The starting design was a 126-residue nanobody directed at an integrase DNA-binding domain-containing protein from Bacillota, possibly just one domain of that protein. Residues are numbered sequentially along each chain, without an antibody numbering scheme.

Target sequence: MQRRKDNKGRVLKDGEVYRKSDGLYMYRWTVKNGKRHTIYDATLEGLREKEEKIQRDLAEGIRIPE

Starting design: QVQLQESGGGLVQAGGSLTLSCAVSGLTSSNYAVGWFRQAPGKEREFVAAISWADGDTYYTDSVKGRFTISRDNAKNTVFLQMNSLKPEDTAVYYCAAFTPGYYDSENPTGLYNYWGQGTQVTVSS

The binder's CDR3 lay along the target strand running from His37 to Asp41, pairing backbone to backbone through Gly102 with target Tyr40 and through Tyr104 with target Thr38. Binder Glu107 formed a salt bridge with target Arg28. In CDR2, Asp55 and Asp57 paired with target Lys8, while framework Phe47 rested against target Asp22. Every structure and every effect on binding described here was computed by a model, and none was measured.

## Trial 1: L112A

With the starting design as the parent sequence, L112A sharply lowered predicted affinity. Binder Leu112, in CDR3, had rested against target Tyr40, and with alanine the model could not place the binder reliably. A methyl group probably falls short of the ring that leucine covered. The edit was dropped.

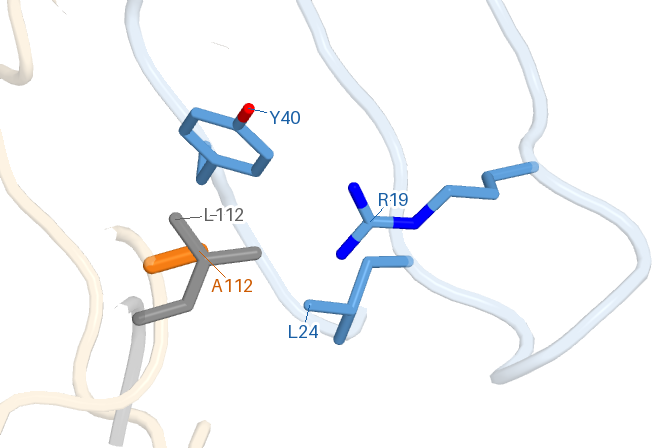
L112A near target Arg19, Leu24 and Tyr40, with the old side chain in gray, the new one in orange and target residues in blue. Each close-up shows one of several predicted models, with close polar atoms joined by dashes; the text counts only contacts that most of the models share.

## Trial 2: N31I and L112F

The N31I and L112F variant was predicted to be a much weaker binder than the parent sequence. Binder Asn31, in CDR1, had hydrogen-bonded to target Asp41 and touched Thr43. Isoleucine's side chain cannot make that bond, and phenylalanine at 112 might crowd target Tyr40. No dependable complex emerged, and the loss could not be assigned to either edit. Neither was kept.

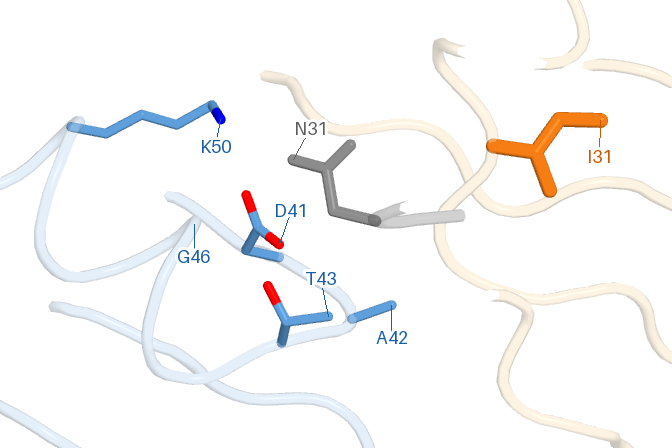
N31I laid onto the earlier design's pose, near target Asp41, Ala42 and Thr43.

## Trial 3: F99L

With F99L, the binder's modelled hold on the target loosened greatly. Binder Phe99, in CDR3, had lain against target Leu24, Tyr40, Asp41 and Ala42, and the variant had no clear binding position. Leucine is also hydrophobic, so the result suggested that this patch needs the breadth of a flat ring. Phe99 stayed.

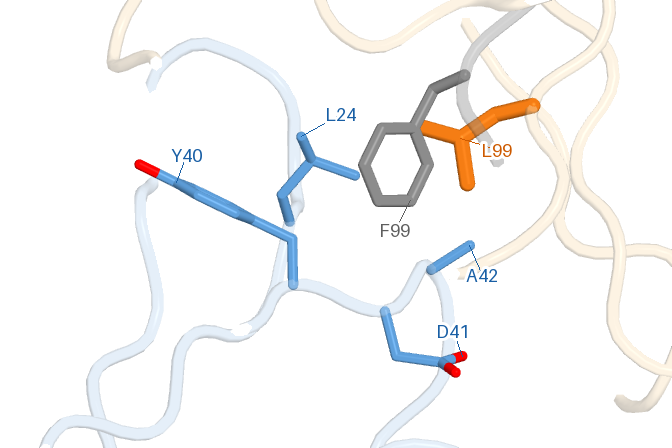
F99L beside target Leu24, Tyr40, Asp41 and Ala42.

## Trial 4: Y103R

Variant Y103R behaved as an improved binder in the prediction. Binder Tyr103, in CDR3, had leaned on target Trp29 and Ile39. Arginine instead hydrogen-bonded to target His37 and lay against His37 and Glu66. Its long, flexible chain and charged tip may suit these polar neighbours well enough to outweigh the nearby positive charge of target Lys35. This variant became the parent sequence.

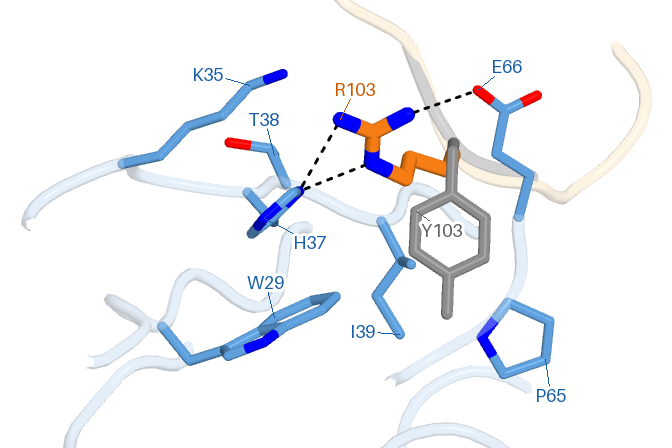
Y103R among target Trp29, Lys35, His37, Ile39 and Glu66.

## Trial 5: S106K

Against the new parent sequence, S106K lowered predicted affinity. Binder Ser106, in CDR3, had only grazed target Tyr40 in this parent, although its backbone had hydrogen-bonded to that residue in the starting design. The lysine variant's placement was uncertain. So light a contact explained little, but serine may help to shape the loop. The edit was discarded.

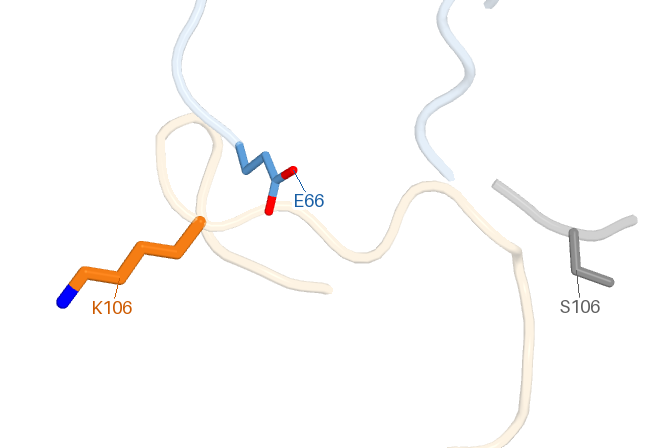
S106K laid onto the earlier design's pose, with target Glu66.

## Trial 6: S106G

The S106G variant was computed to bind far more weakly than the parent sequence, again without a trustworthy complex. Binder Ser106 had little contact with target Tyr40 to lose, yet both lengthening and removing its side chain had now been unfavorable. That fitted a role in supporting CDR3, which glycine's flexibility could undermine. Serine was retained.

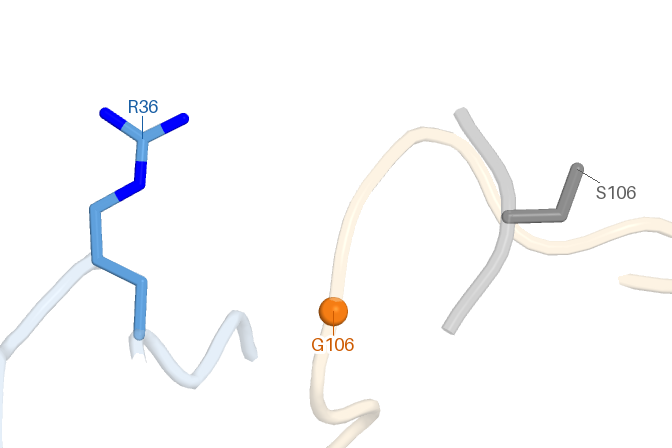
S106G laid onto the earlier design's pose, with target Arg36.

## Trial 7: P109R

With P109R, the predicted grip on the target loosened. Binder Pro109, in CDR3, had brushed target Arg19 and Asp22. Arginine gained a salt bridge with Asp22 and a hydrogen bond to target Ser21, but brought its positive charge close to Arg19. That repulsion, or the loss of proline's rigidity, may have cost more than the new bonds returned. Proline remained.

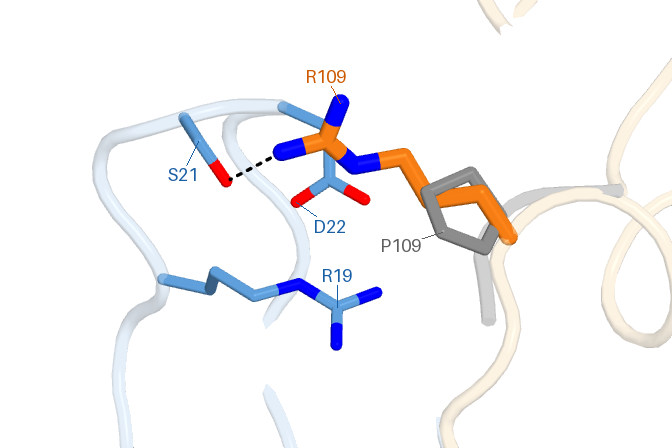
P109R near target Arg19, Ser21 and Asp22.

## Trial 8: S52Y

Variant S52Y behaved as a severely compromised binder in the model. Binder Ser52, in CDR2, had made only glancing contact with target Ala42. With tyrosine, no convincing arrangement of the two proteins was found, perhaps because a wide, rigid ring did not fit the space beside Ala42. The edit was not carried forward.

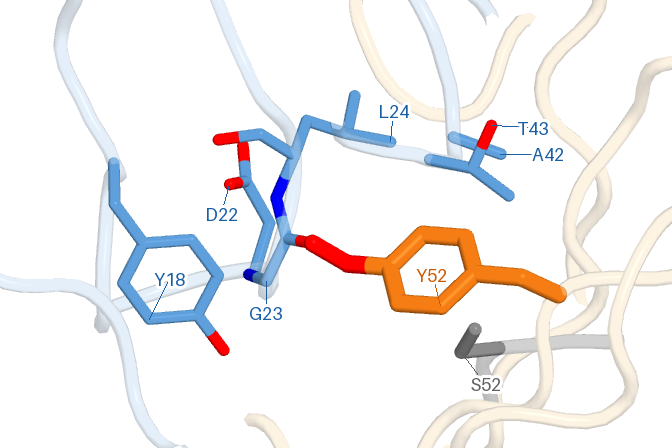
S52Y near target Tyr18, Gly23, Leu24 and Ala42.

## Trial 9: Y59E

Relative to the parent sequence, Y59E cut predicted affinity steeply. Binder Tyr59, in CDR2, had hydrogen-bonded to target Asn7 and Tyr18 while lying across the Ser21, Asp22 and Gly23 turn. The glutamate variant could not be positioned with any certainty. Glutamate lacks the ring that covered the turn, and its charge would probably be unwelcome beside Asp22. Tyrosine was kept.

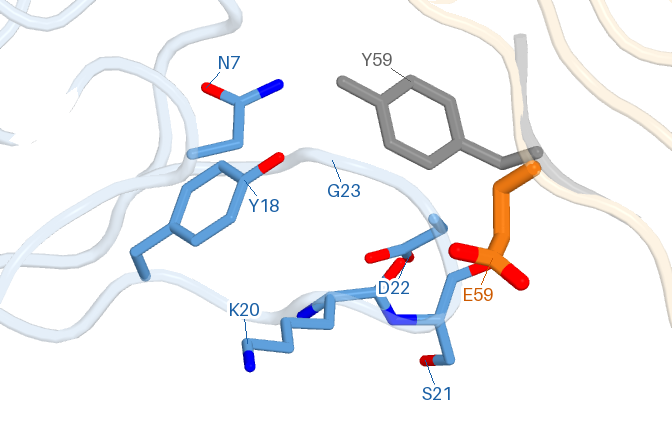
Y59E laid onto the earlier design's pose, near target Asn7, Tyr18 and Asp22.

## Trial 10: Y59M and E107D

The variant carrying Y59M and E107D was predicted to be far weaker than the parent sequence, and its binding geometry was unresolved. Methionine lacks the ring and hydroxyl that binder Tyr59 had presented to the target. Binder Glu107 had bonded through its backbone to target Arg19 and formed a salt bridge with Arg28, which the shorter aspartate might struggle to reach. Either edit could have been responsible, and both were dropped.

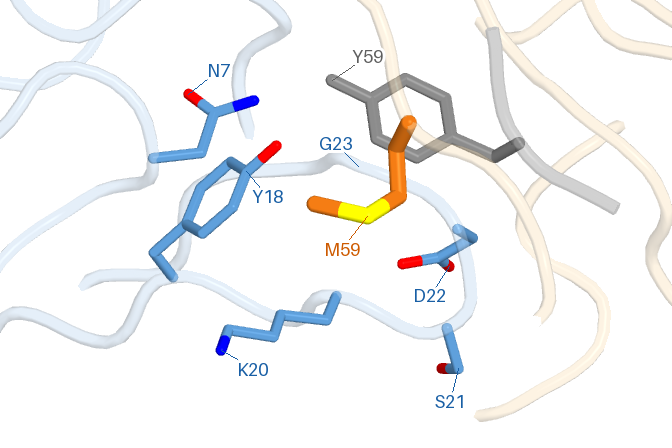
Y59M near target Asn7, Tyr18, Ser21, Asp22 and Gly23.

## Trial 11: Y104R

With Y104R, the binder's computed hold tightened. Like the tyrosine before it, binder Arg104 paired with the backbone of target Thr38 and rested on Tyr40, so the contacts did not explain the gain. They did suggest that a ring is unnecessary here, since arginine's long chain can also lie along an aromatic face. The parent sequence now carried Y103R and Y104R.

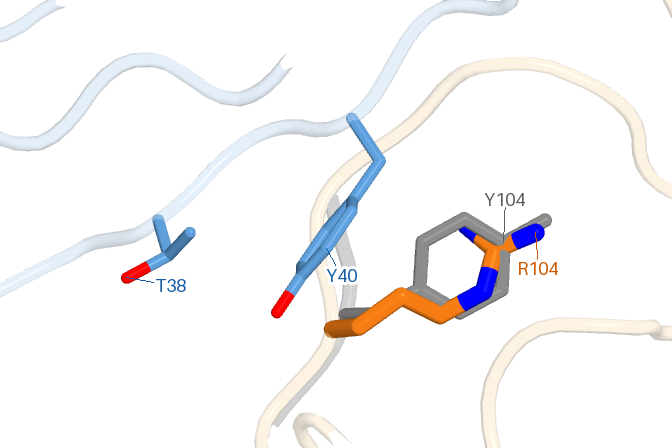
Y104R beside target Thr38 and Tyr40.

## Trial 12: P101N and R103F

The P101N and R103F variant behaved as a badly compromised binder in the prediction, with no reliable placement. Binder Pro101 had sat against target Asp41. In this parent, binder Arg103 had touched target Trp29, Ile39 and Glu66 and hydrogen-bonded to His37 and the backbone of Pro65. Phenylalanine cannot supply those bonds, and asparagine could relax the loop just before its strand pairing. Their effects could not be separated, and neither was adopted.

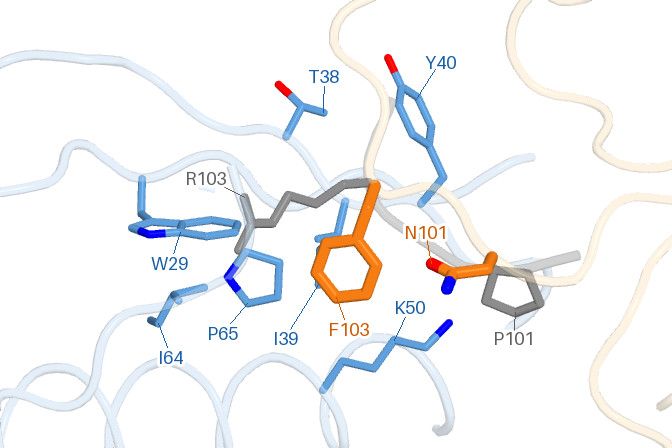
R103F and P101N, with target Trp29, Ile39, Tyr40 and Pro65.

## Trial 13: N31L

Compared with the parent sequence, N31L greatly reduced predicted affinity and left the complex poorly defined. Here the change at binder Asn31 stood alone. Leucine is similar in size but has no amide to hydrogen-bond with target Asp41, which suggested that polarity matters at this spot. The same loss may have contributed with isoleucine in trial 2. Asn31 stayed.

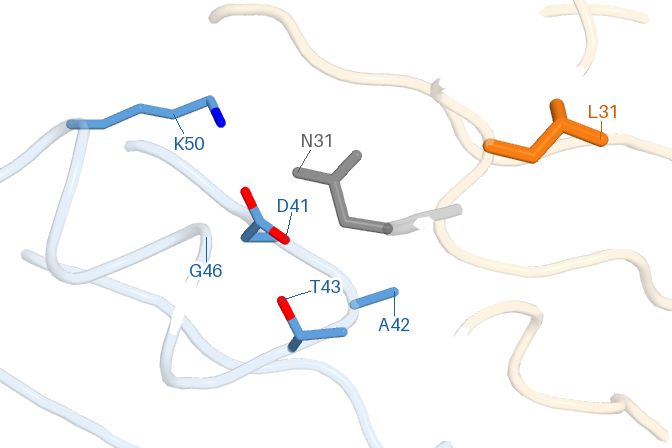
N31L laid onto the earlier design's pose, near target Asp41, Ala42 and Thr43.

## Trial 14: R104P

The R104P variant was modelled as a much weaker binder than the parent sequence, with no credible docking arrangement. Binder Arg104, like Tyr104, had paired with the backbone of target Thr38 and covered Tyr40. Proline has no backbone amide hydrogen and fits poorly into a paired strand, so it probably disrupted what both other residues preserved. Arginine was retained.

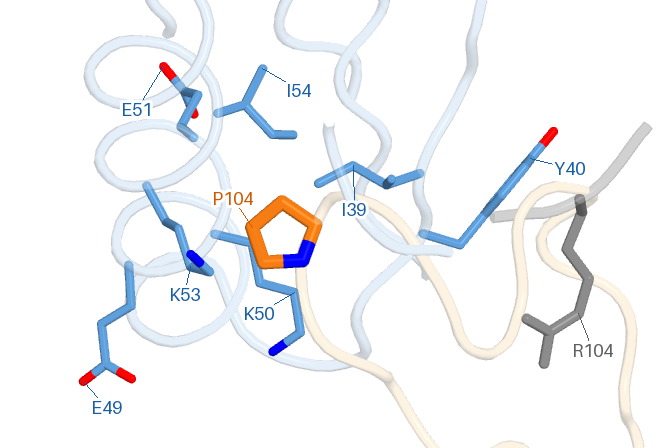
R104P laid onto the earlier design's pose, with target Ile39, Tyr40 and Lys50.

## Trial 15: Y32L and S52K

With Y32L and S52K together, the predicted hold on the target tightened. At binder position 32, in CDR1, leucine only skimmed target Ala42, as tyrosine had. Binder Lys52, however, reached in to lie against target Gly23 and Ala42 and hydrogen-bond to their backbones. A slender chain ending in an amine may reach carbonyl oxygens where the ring in trial 8 could not fit. This was a plausible source of the gain, but neither edit was tested alone. Both entered the parent sequence.

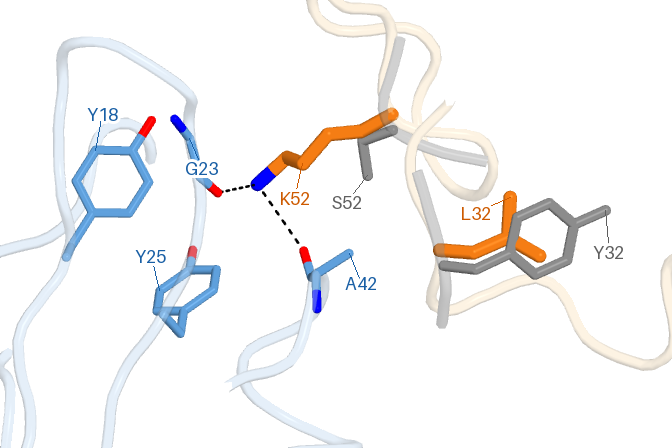
S52K and Y32L near target Tyr18, Gly23, Tyr25 and Ala42.

## Trial 16: R103G

Variant R103G behaved as a greatly weakened binder in the model. In this parent, binder Arg103 had rested on target Ile39, which glycine scarcely reached. The loss spread to its neighbours: binder Gly102 and Arg104 gave up their backbone pairing with target Tyr40 and Thr38, and Arg104 came off Tyr40. A side chain at 103 therefore seemed to steady the whole paired segment. The edit was rejected.

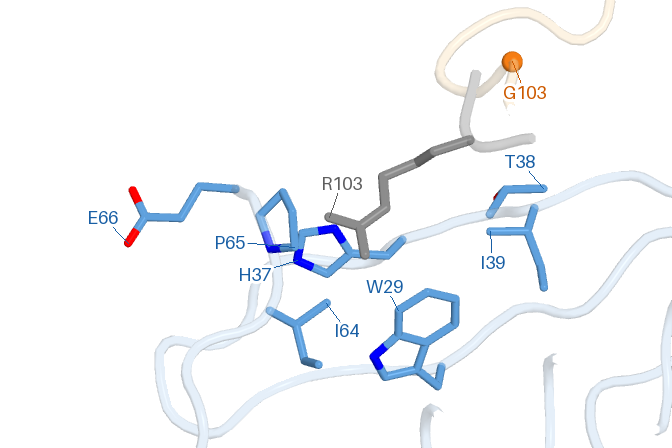
R103G among target Trp29, His37, Thr38 and Ile39.

## What the target wants

The best design came from trial 15 and carried Y32L, S52K, Y103R and Y104R. It was predicted to bind far better than the starting design, with a confidently modelled interface.

Final design: QVQLQESGGGLVQAGGSLTLSCAVSGLTSSNLAVGWFRQAPGKEREFVAAIKWADGDTYYTDSVKGRFTISRDNAKNTVFLQMNSLKPEDTAVYYCAAFTPGRRDSENPTGLYNYWGQGTQVTVSS

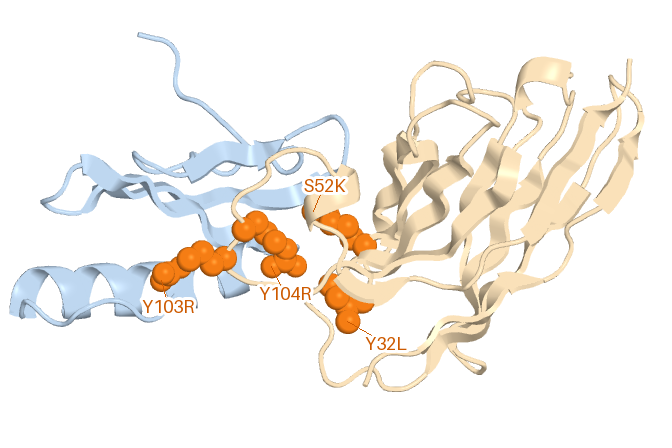
The whole final complex, with the target in pale blue, the binder in pale orange and the side chains that differ from the start as orange spheres.

The predictions favor a binder whose CDR3 pairs with the target backbone at Thr38 and Tyr40, through Gly102 and position 104. Arginine was preferred to tyrosine at binder positions 103 and 104, although the polar contacts of Arg103 varied between models and only its contact with target Ile39 remained at the end. Around target Tyr40, the predictions favor an aromatic ring at binder position 99 and leucine at 112, with serine at 106 and proline at 109 probably supporting the loop.

Elsewhere they favor polar groups matched to particular partners: binder Asn31 for target Asp41, Tyr59 for target Tyr18 and the turn around Asp22, and Lys52, tested only with Leu32, for the backbone of target Gly23 and Ala42. The salt bridges from binder Asp55 and Asp57 to target Lys8, and from Glu107 to target Arg28, persisted but were never tested in isolation.

The predictions argue against glycine at binder position 103 or 106, proline at 104, smaller side chains at 99 or 112, a hydrophobic residue at 31 and a bulky ring at 52. Added charge needs suitable surroundings, since glutamate at 59, lysine at 106 and arginine at 109 all lowered predicted affinity, the last despite forming a new salt bridge.